Designing a minibinder against HypA

A tyrosine on one of the target's helices is the landmark of this site, which also takes in greasy helical patches and the edge of a β-sheet. The target is HypA, an archaeal hydrogenase maturation factor, and the binder has 94 residues.

Target sequence: MHEWSLANGIVRTVLQEKEKNGASTIKIVEISVGEISQIDIETLRYALENIARGTPLENSEIRIDMERTELKCRTCGHIWNFEESKKYLEPVGEEGDNALHYLPESVSIFVKCPVCHGQDIEILGGSGVRVKKIIMEVED

Starting design: VIIEVKVSESSISKIVLVEEFKEGFKAIRKAMFKFMEEQSGGSGEAVKEEKEKLEKEFENFRFDDLSEDEVPEAARKFLRKLEEIFNEFLRKNQ

The two are predicted to dock like this:
Amino acid sequence: MHEWSLANGIVRTVLQEKEKNGASTIKIVEISVGEISQIDIETLRYALENIARGTPLENSEIRIDMERTELKCRTCGHIWNFEESKKYLEPVGEEGDNALHYLPESVSIFVKCPVCHGQDIEILGGSGVRVKKIIMEVED
Amino acid sequence: VIIEVKVSESSISKIVLVEEFKEGFKAIRKAMFKFMEEQSGGSGEAVKEEKEKLEKEFENFRFDDLSEDEVPEAARKFLRKLEEIFNEFLRKNQ
Repeated sequence: MHEWSLANGIVRTVLQEKEKNGASTIKIVEISVGEISQIDIETLRYALENIARGTPLENSEIRIDMERTELKCRTCGHIWNFEESKKYLEPVGEEGDNALHYLPESVSIFVKCPVCHGQDIEILGGSGVRVKKIIMEVED
Repeated sequence: VIIEVKVSESSISKIVLVEEFKEGFKAIRKAMFKFMEEQSGGSGEAVKEEKEKLEKEFENFRFDDLSEDEVPEAARKFLRKLEEIFNEFLRKNQ
């Protein structure tokens, strides 16, 4: 499952940062999820909580925020929200949703600029899943 | 002392990323062929040429021979090649 694979990667990343910084406690983990990835936040949260059991992350506060995704046409410069482009994915249905789920950059294959109909599309932000920051306690 | 550590996306395990790239390209293949079938109505020799080009690209691309350091760049190059072929298909079927 994609969300479970990401959760494993997140937990490993956070634990590596804990060791790197010599921290005694993980307080807060802030995670950003790009809307274009179509990740189920509740599934991701459940996976994180499950994988964190028995680790230093078990009692940490896990914050997950969705980041809006904006697209830019490199041809004409128009900028728009990914939500406006969902109609272009209808012909590819679930398979298109899966393509974006795993590889958001694939949006440029299926989506056209709403103004000039160009296909040279850039994702400006909110493309993936990342650990934004970690709040830790380090013993003096 | 409470510290704040900002983390880059590159900190996520490369092993997890390889499997996600593989799943992503499987999904892209399915989506591209589904789209081509929808546009062609199940016929058209021009669609056949582009479908054959795509099949060859998917058959030739392999993650298994790459080191983990090489995979992200290889995946980006492969994605760009797929985009070029698909854009040719779209231009021909306007």

All structures and outcomes described here are a model's predictions, unverified by experiment.

At the start, the binder's first strand pairs with the target's strand around I134 and M136. Its first helix lies along the tyrosine, Y102, and reaches A99 and V92, while its third helix meets I109 and F110. In each swap, the residue named is the binder's.

1. What happens with S11Q/M32E, one swap in the loop after the binder's strand and one in its first helix? Result: The variant comes out far behind the starting design in the prediction. The backbone of S11 had hydrogen-bonded to the target's T13, and M32 had rested on the target's F110. Now the model cannot place the binder reliably. Burying a charge against phenylalanine is a plausible cause, but the two swaps cannot be separated.

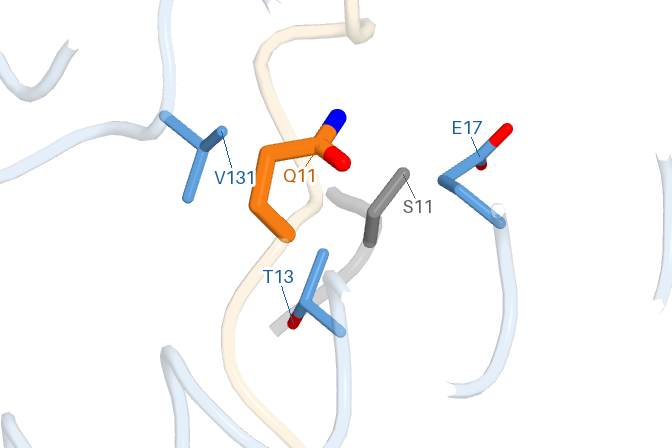
S11Q beside the target's T13, E17 and V131, with the old side chain in gray, the new one in orange and target residues in blue. Dashes in these pictures mark polar contacts in a single prediction; a bond that most other predictions lack is treated as absent in the text.

2. How does A27F, in the first helix, fare? Result: It comes out level with the starting design. Alanine touches the target's N98 and A99, and the ring extends that contact to Y102. The extra surface brings no clear gain here, and the swap is not kept.

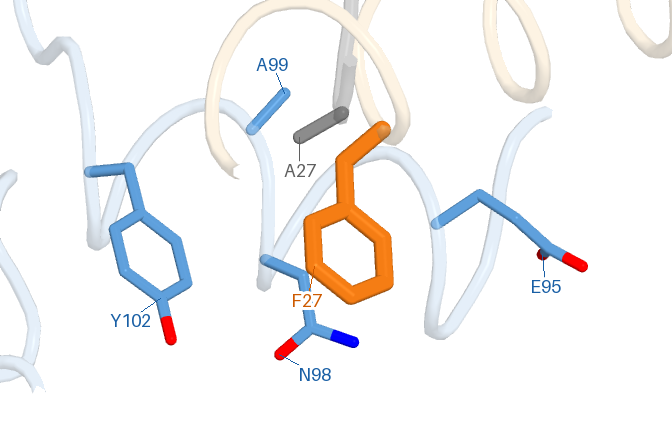
A27F with the target's N98, A99 and Y102.

3. What about V7F, just past the binder's strand? Result: The prediction hardly moves. Phenylalanine keeps valine's contacts with the target's V131 and I134 and its backbone bond to K132. It also reaches E17 and K132's surface, and gains a backbone hydrogen bond to R130, while the binder's E4 loses touch with I135. There seems to be room for a ring but no need for one, so valine stays.

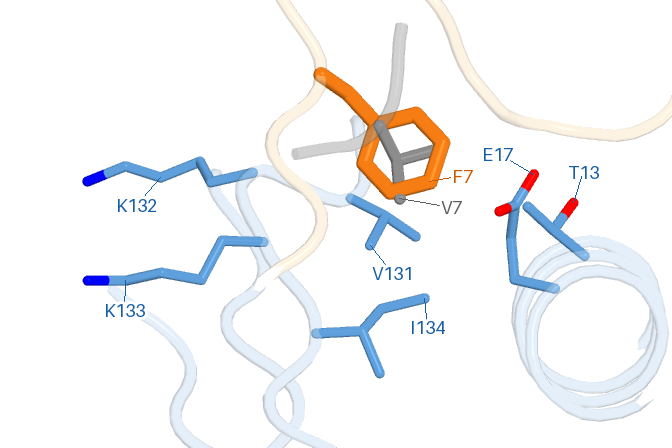
V7F with the target's E17, V131, K132 and I134.

4. What does I2F do within the strand? Result: Again the variant ties with the starting design. Isoleucine lies against the target's E137, and phenylalanine adds K27. Covering more of these charged, flexible side chains probably offers little, and the swap is dropped.

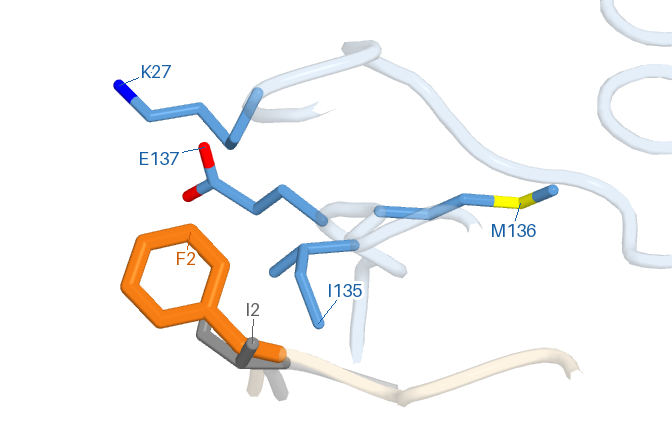
I2F with the target's K27 and E137.

5. What follows from I28V, in the first helix? Result: This variant comes out ahead in the prediction and becomes the best design so far. Isoleucine touches the target's A99 and S106, whereas valine, one carbon smaller, touches only A99. The lost contact does not itself explain the gain, though less bulk may let the helices settle together more comfortably.

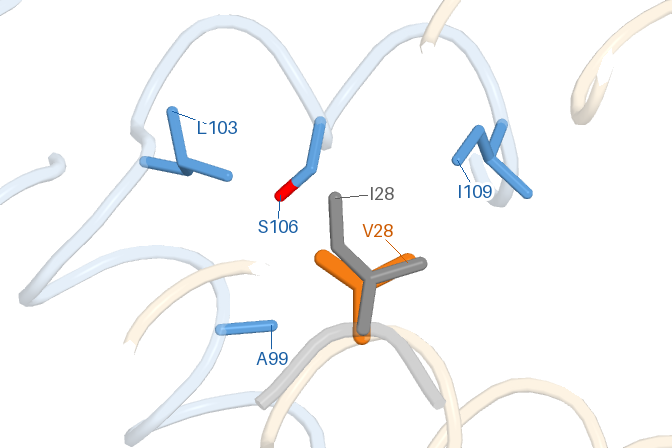
I28V with the target's A99 and S106.

6. With V28 in place, how does E20D/A27F compare, both in the first helix? Result: The pair comes out ahead, and both swaps join the best design so far. The shorter aspartate keeps glutamate's hydrogen bond to the target's H2 and trades contact with S5 for Y102. F27 again adds Y102 to N98 and A99, so both new side chains meet the tyrosine. A27F alone was neutral on the earlier design and E20D is not tested alone, so neither can claim the credit.

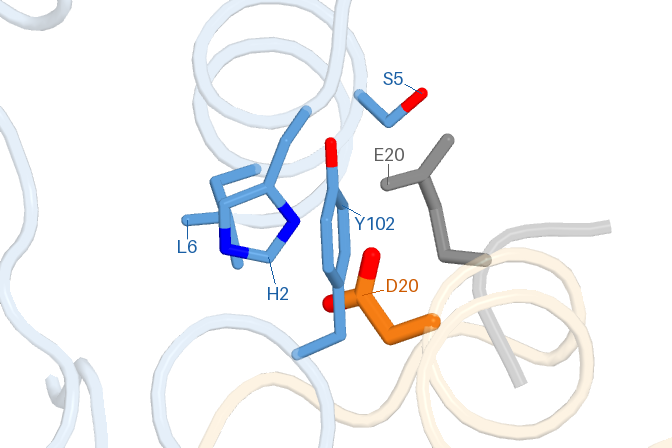
E20D with the target's H2, S5 and Y102.

7. How does M32V, further along that helix, turn out? Result: It runs even with the best design so far and is not kept. Methionine now spans the target's I109 and F110, while valine reaches only F110. A smaller hydrophobic residue appears sufficient for this greasy patch.

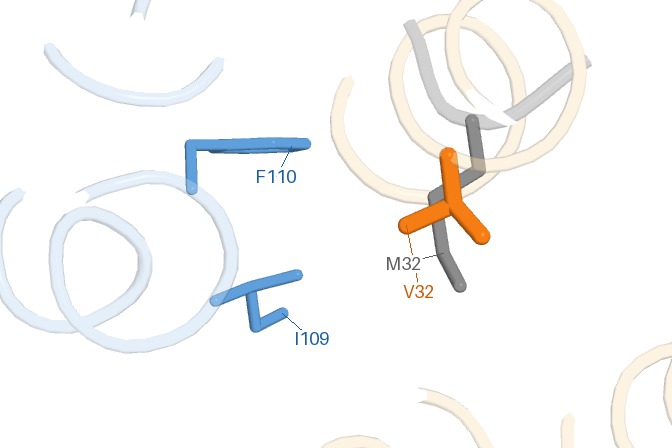
M32V with the target's I109 and F110.

8. What is the effect of E68L, in the third helix? Result: The prediction is essentially unchanged. Neither glutamate nor leucine makes lasting contact with the target, which probably explains why removing the charge matters so little. Glutamate stays.

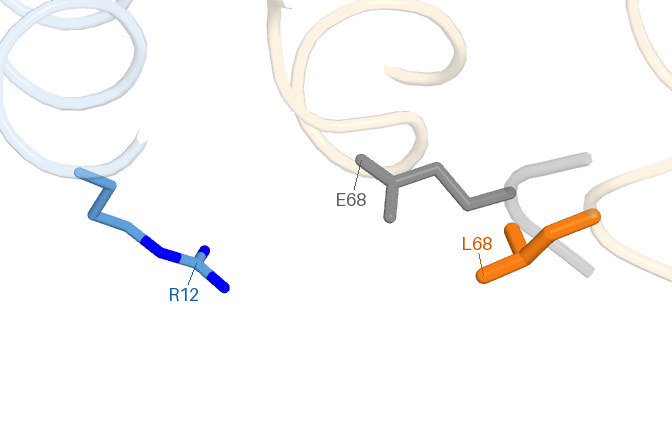
E68L with the target's R12.

9. And K14P, in the loop before the first helix? Result: This variant is neither ahead nor behind. Lysine has no consistent contact with the target at this stage, and proline makes none either. The loop seems to tolerate a stiffer backbone without profiting from it, and lysine is retained.

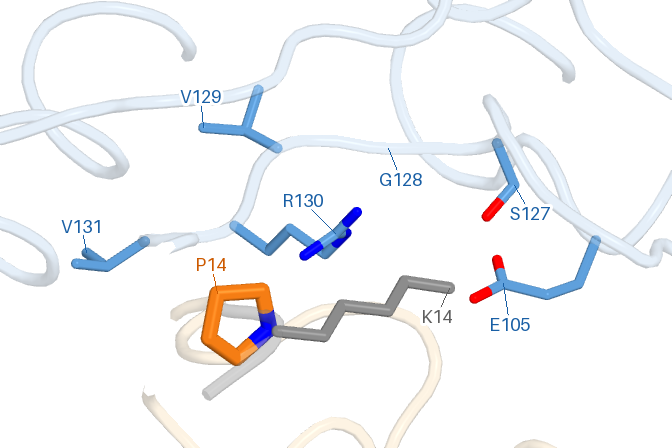
K14P with the target's E105, S127 and R130.

10. What does F27Y do in the first helix? Result: It comes out level with the best design so far. Tyrosine covers the target's N98, A99 and Y102 just as phenylalanine does. The shared ring probably does the work, with the hydroxyl adding little, so F27 remains.

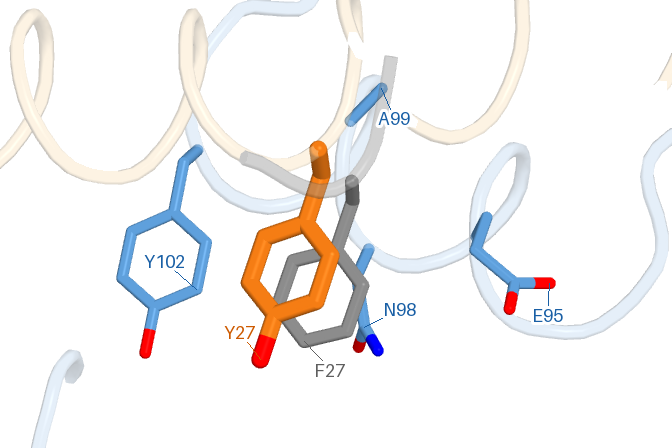
F27Y with the target's N98, A99 and Y102.

11. What happens with K30E, one turn along? Result: The variant falls behind in the prediction and is discarded. Lysine lies against the target's E95, whereas glutamate only grazes it, as might be expected of two negative charges. The binder's K34 also loses V92 and its F86 loses F110, although V28 picks up F110. Charge repulsion may be shifting the helix.

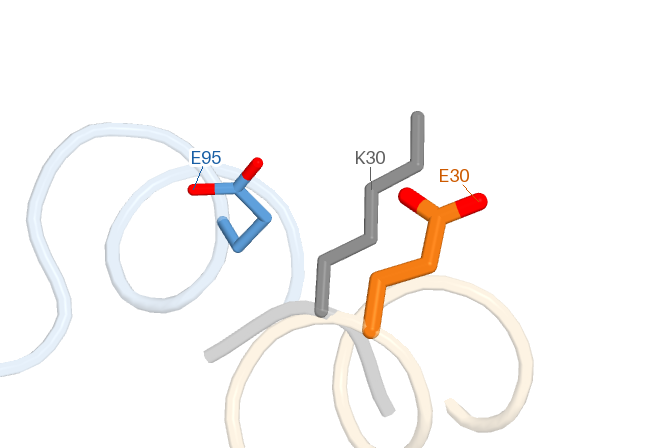
K30E with the target's E95.

12. How does F27M compare? Result: Methionine comes out behind, so phenylalanine stays. Both touch the target's N98, A99 and Y102, and the binder's N87 even gains a hydrogen bond to Q119. The contacts do not account for the loss. In this design, a flexible chain may fit against the tyrosine less well than a flat ring.

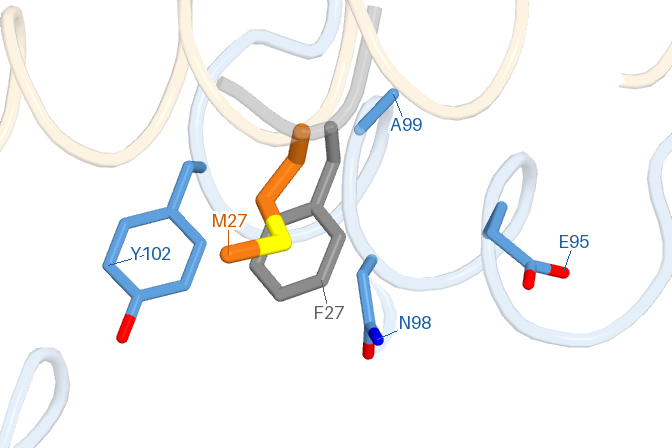
F27M with the target's N98, A99 and Y102.

13. What about F27L/L90F, in the first and third helices? Result: The prediction puts this pair behind the best design so far, and neither swap is kept. L27 retains the ring's three target neighbors. L90 only brushes the target's Q119, while F90 lies against both Q119 and K112, and the binder's K30 loses E95. Losing the ring at 27 would fit the methionine result, but either swap could be responsible.

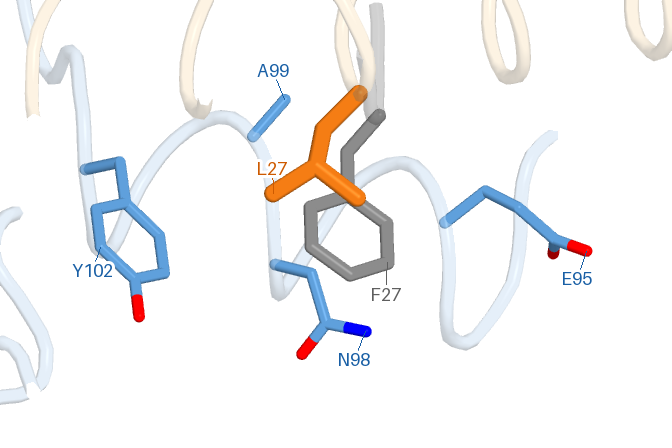
F27L with the target's N98, A99 and Y102.

14. Where does F27I land? Result: It comes out far behind and is set aside. Isoleucine still touches the target's N98, A99 and Y102, but the binder's F86 loses F110. Isoleucine lacks the ring and branches next to the backbone, which may make it awkward at this point in the helix. Size alone is an unlikely explanation, since alanine matched phenylalanine in the starting design.

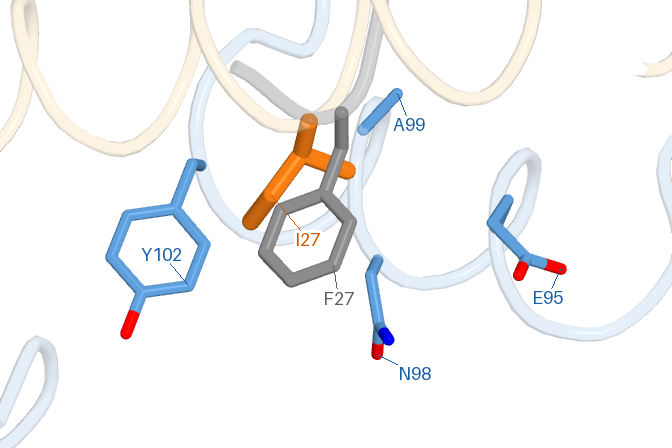
F27I with the target's N98, A99 and Y102.

15. What comes of L90Q, late in the third helix? Result: Glutamine comes out ahead in the prediction and is carried into the best design so far. Where leucine scarcely reached the target's Q119, the new amide hydrogen-bonds to it, a natural match for a polar partner. Elsewhere, the binder's S8 and S13 gain backbone hydrogen bonds with K132 and V131. The gain may reflect both the local bond and this extended pairing.

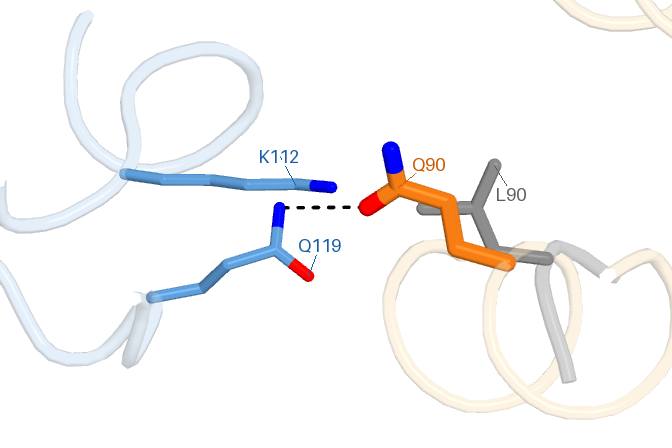
L90Q with the target's K112 and Q119.

16. How does K6R/E83K fare, in the strand and the third helix? Result: The pair ties with the best design so far and is not adopted. K6 skims the target's K132 and K133, and arginine skims only K132. E83 hydrogen-bonds to the target's S108 but sits near the like charge of D120. Lysine gives up that bond for a salt bridge with D120, still touching S108 and I109, while the binder's S13 gains a hydrogen bond to R130. These changes may offset one another.

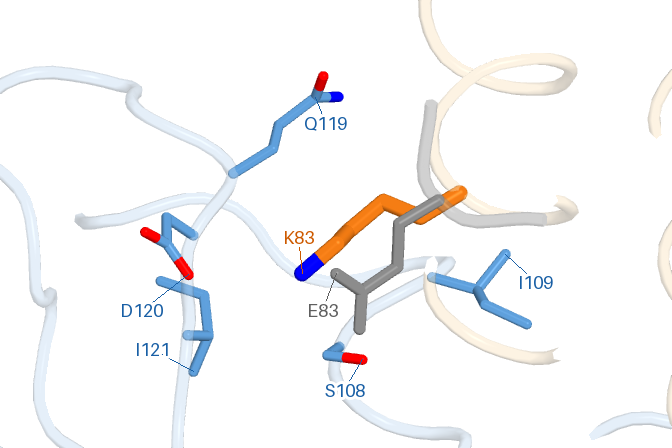
E83K with the target's S108, I109 and D120.

17. What does I3L do in the strand? Result: The prediction shows no real difference, and isoleucine stays. Leucine keeps the contacts with the target's N21 and V138 and the backbone bond to M136. It loses the packing against M136, and the binder's E4 loses I135. The preserved backbone pairing may matter more than the exact side-chain shape.

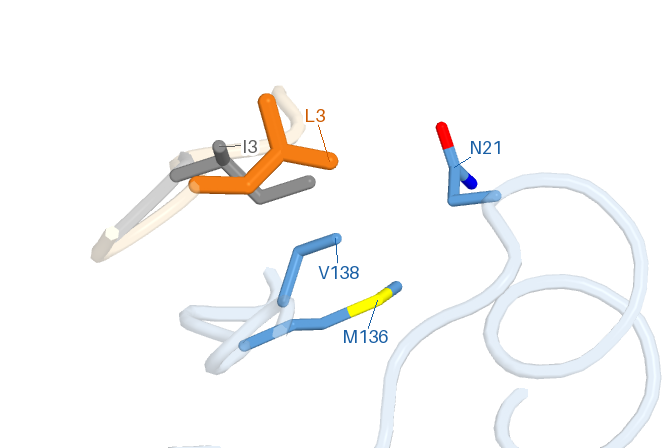
I3L with the target's N21, M136 and V138.

18. What happens with I15W/L82T, in the loop and the third helix? Result: This variant comes out far behind in the prediction and is not kept. I15 nestles among the target's L6, G9, I10 and V129, with a backbone bond to V129. Tryptophan touches more residues and hydrogen-bonds to G9 and T13, but loses L6 and the V129 bond. The backbone bonds from the binder's S8 and S13 also disappear. Meanwhile, threonine gives up L82's contact with the target's I109. The bulky ring may pry the loop away, though the loss at 82 could matter too.

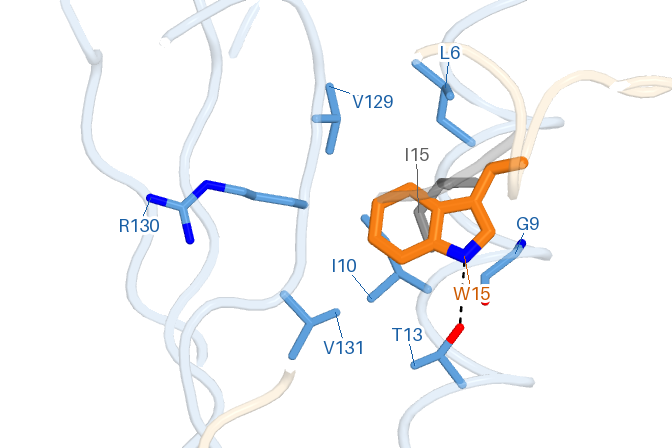
I15W with the target's L6, G9, I10, T13 and V129.

The best design overall is variant 15, carrying E20D/A27F/I28V/L90Q. It comes out far ahead of the starting design in the prediction, with a confidently modelled interface.

Final design: VIIEVKVSESSISKIVLVEDFKEGFKFVRKAMFKFMEEQSGGSGEAVKEEKEKLEKEFENFRFDDLSEDEVPEAARKFLRKLEEIFNEFQRKNQ

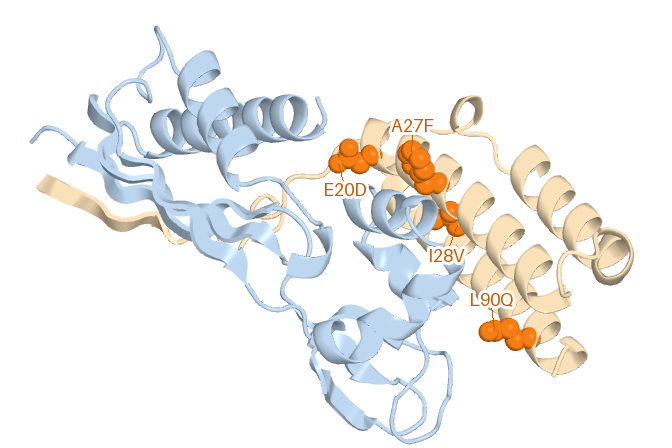
The final complex, with the target in pale blue, the binder in pale orange and the side chains that differ from the start as orange spheres.

What does this target want from a binder? The predictions favor backbone pairing along the target's V129 to V138, supplied by the binder's strand and the loop after it, with hydrophobic side chains at binder positions 3, 7 and 15. In the first helix, they favor aspartate at 20 together with an aromatic ring at 27 around the target's Y102, the smaller valine at 28, and lysine at 30 beside E95. Hydrophobic residues at binder positions 32, 82 and 86 cover the target's I109 and F110 in the final model, and glutamine at 90 suits Q119.

The predictions argue against glutamate at 30 and against replacing the ring at 27 with methionine or, especially, isoleucine. S11Q/M32E, F27L/L90F and I15W/L82T are also disfavored, though only as pairs. Larger rings at 2 and 7 add contacts with no predicted benefit.